The target is an HPt domain-containing protein from Micrococcaceae.

Target sequence: MVRMSACLPVLDPACLRELGEELGDPAGAAAFLDGYRELLPVRMDSISCAVAAQDFEAAMDRVLSLKVTSTMVGARQLAGLSTELEHLVRAESWAAAGAAMHGLARAVAALTPVLT

Starting minibinder sequence: MKIVGSRERPGGSLVILLYDEDSGEYYVADVAPSSSSSGRPLFADARRVSEEEFERLLEEFERAS

Computed backbone of the complex, before any changes:
Amino acid sequence: MVRMSACLPVLDPACLRELGEELGDPAGAAAFLDGYRELLPVRMDSISCAVAAQDFEAAMDRVLSLKVTSTMVGARQLAGLSTELEHLVRAESWAAAGAAMHGLARAVAALTPVLT
Amino acid sequence: MKIVGSRERPGGSLVILLYDEDSGEYYVADVAPSSSSSGRPLFADARRVSEEEFERLLEEFERAS
């Protein structure tokens, strides 16, 4: 059985440092993290709707955006869970994808206190 | 996953090129302010791209610099 993504760190601060270096501005990294935190509930709802509608293109786009942005801010658990969901959507395993949304919701709940 | 390069577009949005060492996949992220620019929340969308498209974009970034 593949190891659950919950074993990854919730937030890896080295990733934010690297993002700040690439953007040339630590305030830019903080702004990116703030946007990420603010938009998480909207992204989760958007993904859930696309999966429920079995909308392949929307689900793929939205899951990839969550995966990449989670990776950029260092939200390693969410990045891992997003990768698993991406695989399920690519395989059009819609029931499993819907079930995987519960794990994503738990990871968001775990991440939220760390971000505030 | 590593940031390989970035470039600011006219209009203030930012394009970031990323490579995932573990999967060997290439990504492009478009970053723009959700309500306004500098010091405020930023919104990003991302898409997977081919190696060929990634290299073409990277060349464009280098020429534009």

Every structure, gain, loss and tie described here is computed rather than measured.

For tighter predicted binding, is a binder with M to Q at position 1, L to Q at position 18 and D to N at position 45 worth synthesizing? M1 touches target V68 and T71, L18 touches target V68 and M72, and D45 grazes target R43 and S65.

Prediction: No, it probably binds far worse than its parent, the starting design. No reliable complex emerges, perhaps because polar glutamines suit this nonpolar patch poorly.

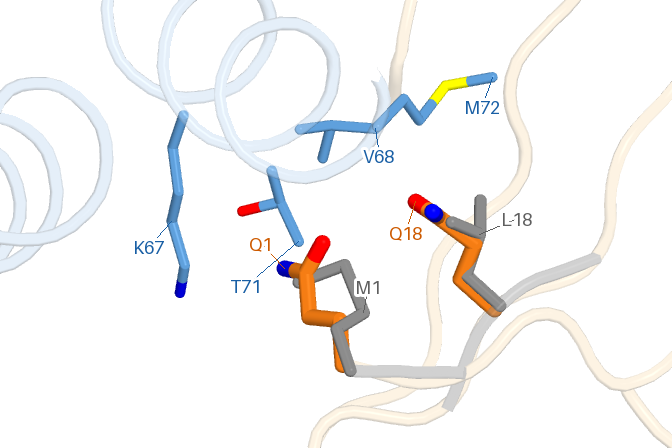
Glutamines at positions 1 and 18 near target V68, T71 and M72, with old side chains gray, new ones orange and target residues blue. Only one of the repeated predictions is pictured each time, with dashes for its possible hydrogen bonds; only those that persist from model to model count as bonds in the text.

Would S to F at position 6, L to Y at position 18 and A to L at position 46 leave predicted binding unaffected? S6 hydrogen-bonds to target E22, L18 meets target V68 and M72, and A46 touches target V68 while its backbone bonds to target S65.

Prediction: No, binding would drop sharply. The binder cannot be placed reliably; the larger side chains may crowd the interface.

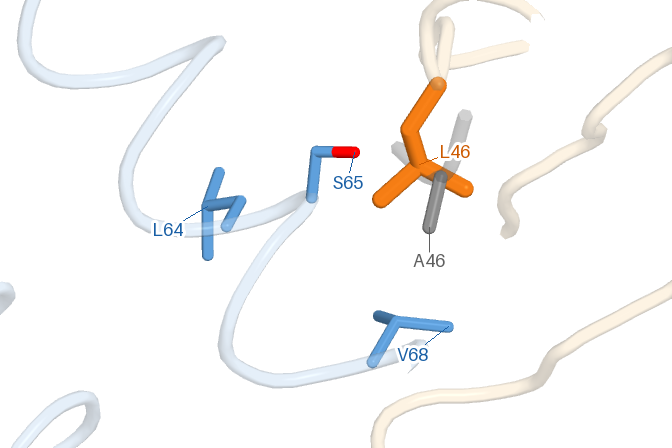
A to L at position 46, near target L64, S65 and V68.

Is S to P at position 35, a loop site without steady target contact, a stronger binder, a weaker one or no change?

Prediction: Stronger, and it becomes the parent. P35 also lacks steady contact, but binder R48 gains packing against target L64 and a salt bridge to target E86. Proline may help indirectly by stiffening the loop.

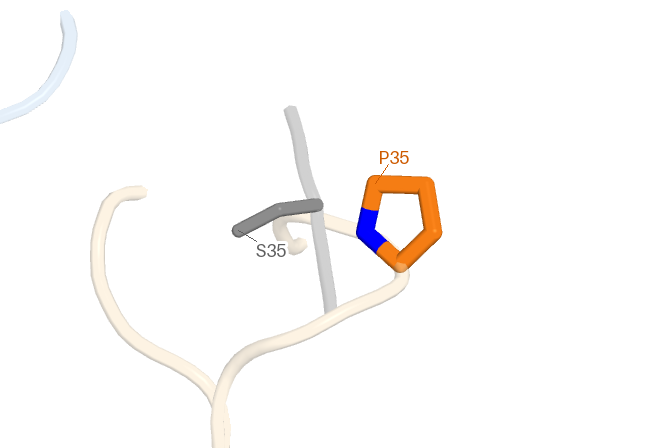
S to P at position 35, with no target residue close enough to draw.

Does binding get better or worse with S to H at position 6 and A to L at position 44? S6 hydrogen-bonds to target E22; A44 touches target F32 and bonds through its backbone to target R43.

Prediction: Worse, most likely. H6 reaches the target's E22 backbone and L23. L44 keeps the backbone bond but loses target F32, and binder L18 leaves target V68, suggesting a disturbed fit.

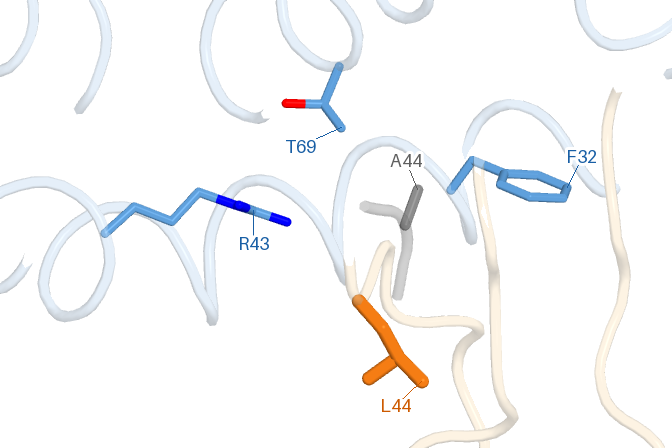
A to L at position 44, near target F32, R43 and T69.

Is I to V at position 3 with S to H at position 6 a downgrade? Both original residues contact target E22.

Prediction: Yes, a downgrade. Both replacements still contact target E22, and H6 adds target L23. Binder residues 41 to 43, however, lose contacts with target A31, D34 and G35, which may outweigh that gain.

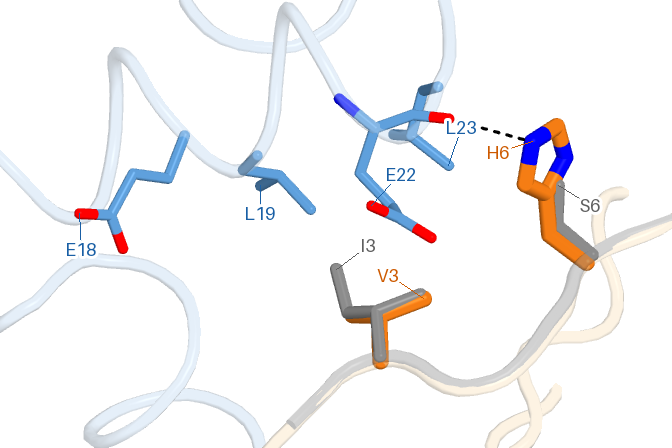
I to V at position 3 and S to H at position 6, near target E22 and L23.

Would A to L at position 44 alone beat the parent? A44 contacts target F32 and R43.

Prediction: Probably not; it would fall short. L44 keeps both partners and adds target V68 and T69, but binder L42 and F43 lose target A31 and G35, respectively. The extra bulk seems to displace its neighbors.

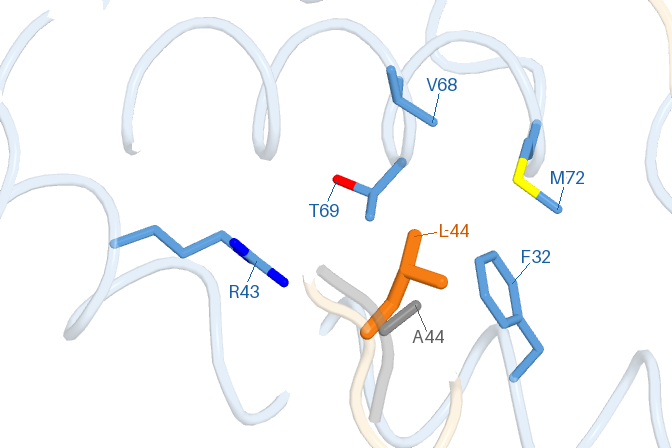
A to L at position 44, near target F32, R43, V68 and T69.

Is V to F at position 31 with F to S at position 43 worth making for tighter binding? V31 rests against target F32, and F43 against target G35 and L39.

Prediction: No, it probably binds far worse. F31 adds target M72, but S43 only skims the surface and binder L42 loses target A31. Removing the ring at position 43 may cost packing that nothing here replaces.

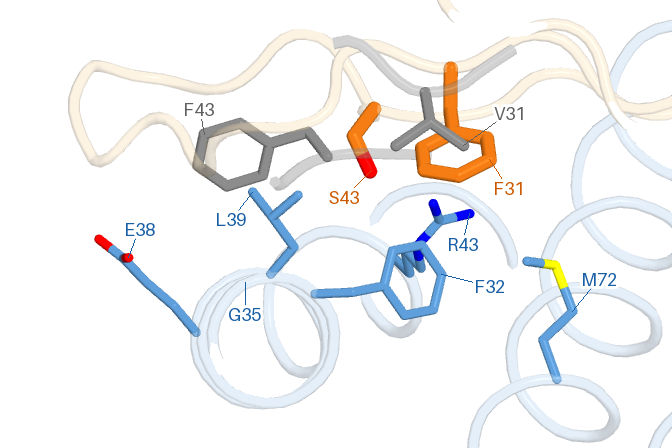
V to F at position 31 and F to S at position 43, near target F32, L39 and M72.

Would binding be unaffected by P to M at position 41 and L to V at position 42? In this loop, P41 touches target D34 and G35, while L42 touches target G28 and A31, sharing a backbone hydrogen bond with the latter.

Prediction: No, binding would drop. M41 makes only glancing contact and V42 shifts to target L39, suggesting a repositioned loop.

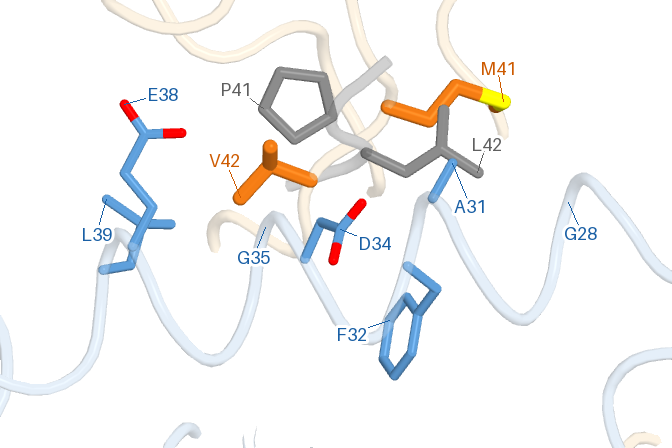
P to M at position 41 and L to V at position 42, near target A31, G35 and L39.

Where do I to V at position 3, S to P at position 36 and E to R at position 62 together belong: stronger, weaker or unchanged? Only I3 has a steady partner, target E22.

Prediction: Much weaker. No dependable binding arrangement appears, and the original contacts do not explain why.

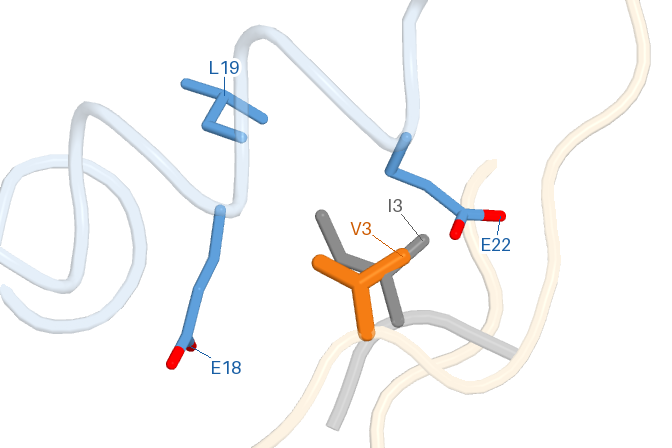
I to V at position 3, near target E18, L19 and E22.

Does binding improve or worsen with V to F at position 31, R to Q at position 48 and E to R at position 51? V31 touches target F32, R48 meets target L64 and pairs with target E86, and E51 has no steady partner.

Prediction: It most likely worsens. F31 adds target M72 and R51 stays unengaged. Neutral Q48 gives up the salt bridge, a plausible contributor.

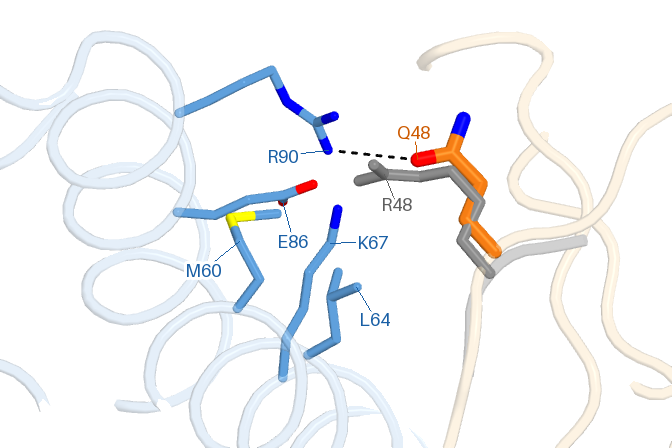
R to Q at position 48, near target L64, E86 and R90.

Is combining V to F at position 31, F to S at position 43 and A to L at position 44 a downgrade? V31 touches target F32, F43 target G35 and L39, and A44 target F32 and R43.

Prediction: No, an upgrade, and the new parent. F31 meets target A31 and F32; L44 nestles against target F32, Y36 and T69, keeping its backbone bond. S43 hardly touches anything. These substitutions lose when split between trials 6 and 7, so they appear interdependent: perhaps the small serine lets leucine settle.

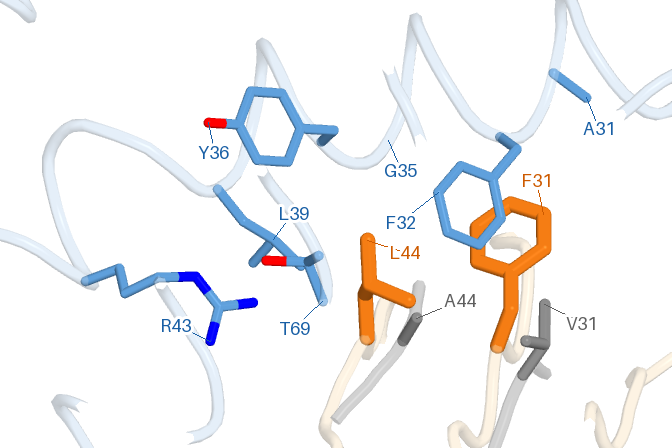
V to F at position 31 and A to L at position 44, near target A31, F32, Y36 and T69.

Would M to Q at position 1, I to Y at position 16 and R to V at position 47 beat this parent? M1 contacts target V68 and T71, I16 contacts target F32 and M72, and R47 brushes target L64.

Prediction: Probably not; it would fall far short. No trustworthy complex forms, possibly because added polarity and bulk disrupt nonpolar packing.

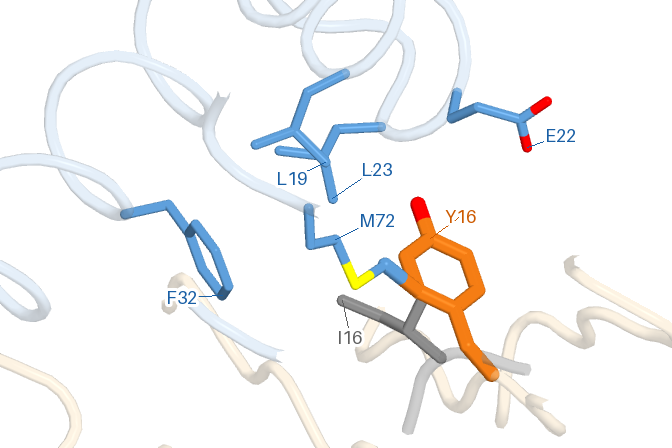
I to Y at position 16, near target L23, F32 and M72.

Does E to D at position 25 with A to V at position 29 and F to R at position 31 merit synthesis for tighter binding? E25 lies near like-charged target E86, A29 touches target M72, and F31 touches target A31 and F32.

Prediction: Probably not; binding looks unchanged, so the parent stays. D25 has no steady contact, V29 keeps target M72, and R31 makes only faint contact. Reduced repulsion may offset lost packing.

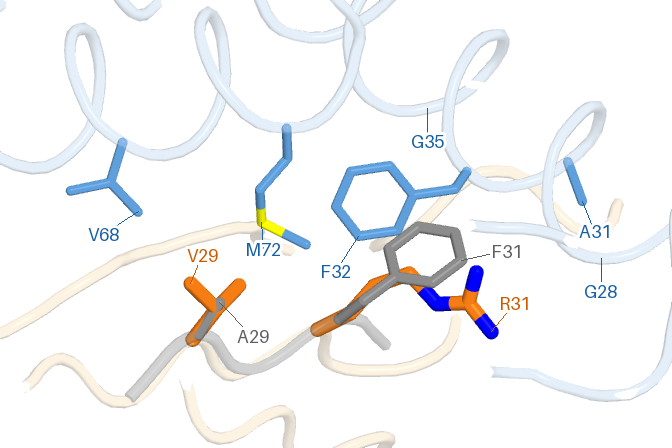
A to V at position 29 and F to R at position 31, near target A31, F32 and M72.

Is it true that S to H at position 6 and A to V at position 29 leave binding unaffected? S6 now only grazes target E22 and L23; A29 touches target M72.

Prediction: No, binding would rise, and this becomes the parent. H6 hydrogen-bonds to the target's E22 backbone and leans on target L23, while V29 adds target F32. Binder R48 also regains its salt bridge. Both substitutions plausibly fill gaps, though neither is tested alone.

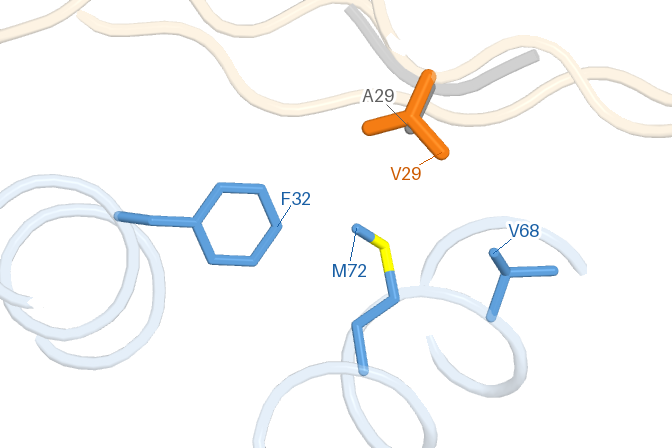
A to V at position 29, near target F32, V68 and M72.

Is S to P at position 34 with D to I at position 45 stronger, weaker or no change? S34 lacks steady contact, and D45 skims target R43 and S65.

Prediction: No change, and the parent stays. P34 remains unengaged and I45 brushes target S65, suggesting peripheral roles, although binder R48 loses its salt bridge.

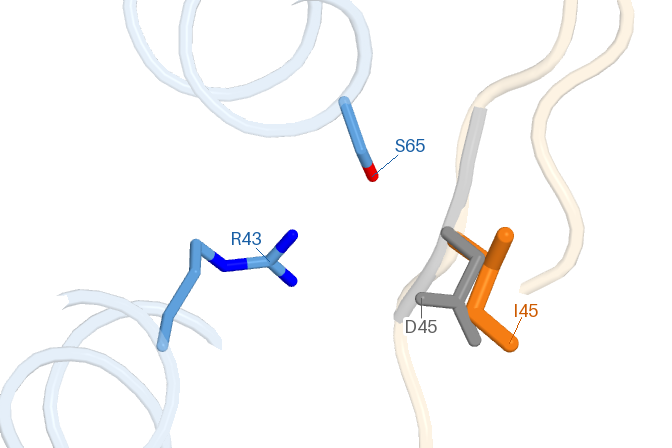
D to I at position 45, near target R43 and S65.

With R to K at position 47, is binding expected to strengthen or weaken? R47 only just reaches target L64.

Prediction: Most likely neither, so the substitution is not kept. Lysine preserves the positive charge and the marginal contact, which probably explains the tie.

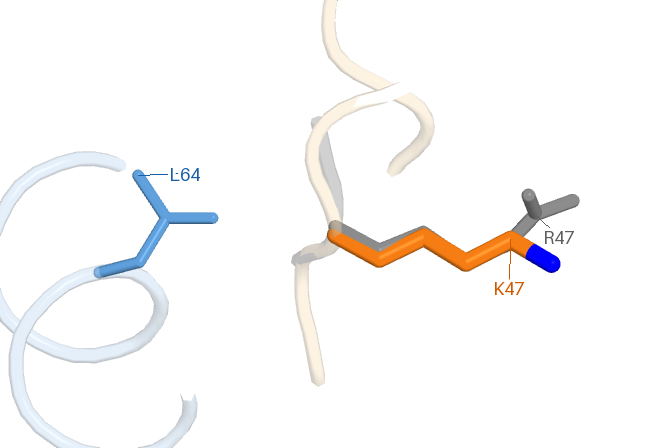
R to K at position 47, near target L64.

Should L to F at both positions 42 and 44 count as a downgrade? L42 lies along target G35, E38 and L39, and L44 against target F32, Y36 and T69.

Prediction: Yes, a downgrade. F42 trades target L39 for D34, and F44 adds target M72 and V73. Yet binder I16 loses target M72 and binder V29 loses target F32, so the rings may crowd out existing packing.

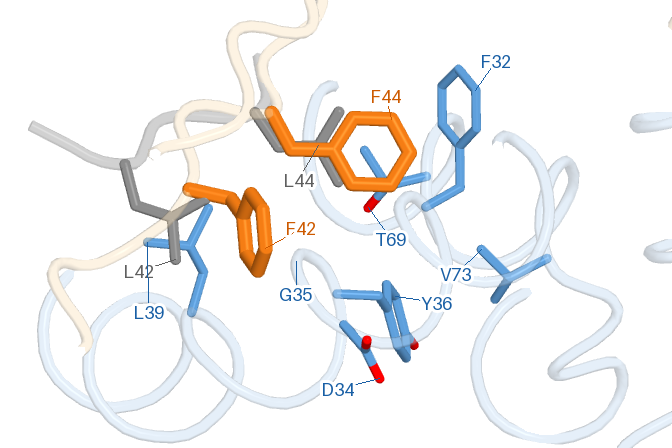
L to F at positions 42 and 44, near target F32, D34, Y36 and V73.

If built, would I to V at position 3 with R to K at position 9 beat the parent? I3 touches target E22; R9 has no steady partner.

Prediction: Probably not; they would be even, and the parent stays. V3 retains the contact and K9 makes no steady one. These conservative changes seem tolerated, even though binder H6 loses its hydrogen bond.

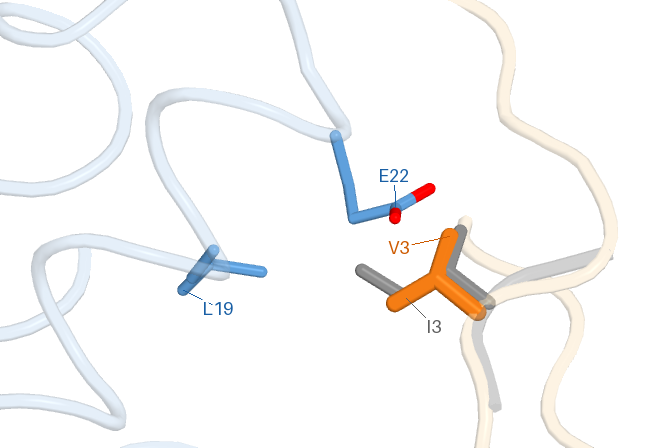
I to V at position 3, near target L19 and E22.

The best design comes from trial 14 and is predicted to bind far better than the start. It carries P35 from trial 3, F31, S43 and L44 from trial 11, and the later H6 and V29.

Final sequence: MKIVGHRERPGGSLVILLYDEDSGEYYVVDFAPSPSSSGRPLSLDARRVSEEEFERLLEEFERAS

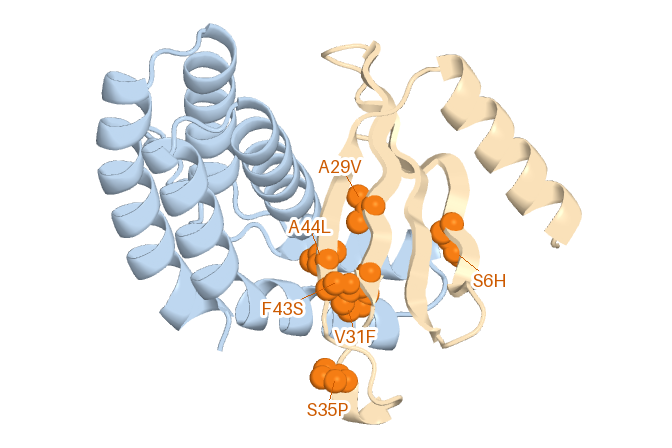
The final complex, with the target pale blue, the binder pale orange and substituted side chains as orange spheres.

The predictions favor a nonpolar binder face, made of M1, I16, L18, V29, F31 and L44, over the target patch around F32, V68 and M72. Leucine at position 44 is favored only alongside F31 and S43. Backbone hydrogen bonds link binder L44 and the small A46 to target R43 and S65.

Around that core, the favored design sets I3, H6 and L14 against target E22 and L23, and leucine at position 42 along target G35, E38 and L39. Its aromatic Y27 covers target L64 and V68 and hydrogen-bonds to target K67, while positive R48 pairs with target E86, though that bridge appears dispensable.

The predictions disfavor combinations that put polar residues at binder positions 1, 16 or 18, bulk at 46, or rings at both 42 and 44. They reward side chains that fit together over those that merely add contacts.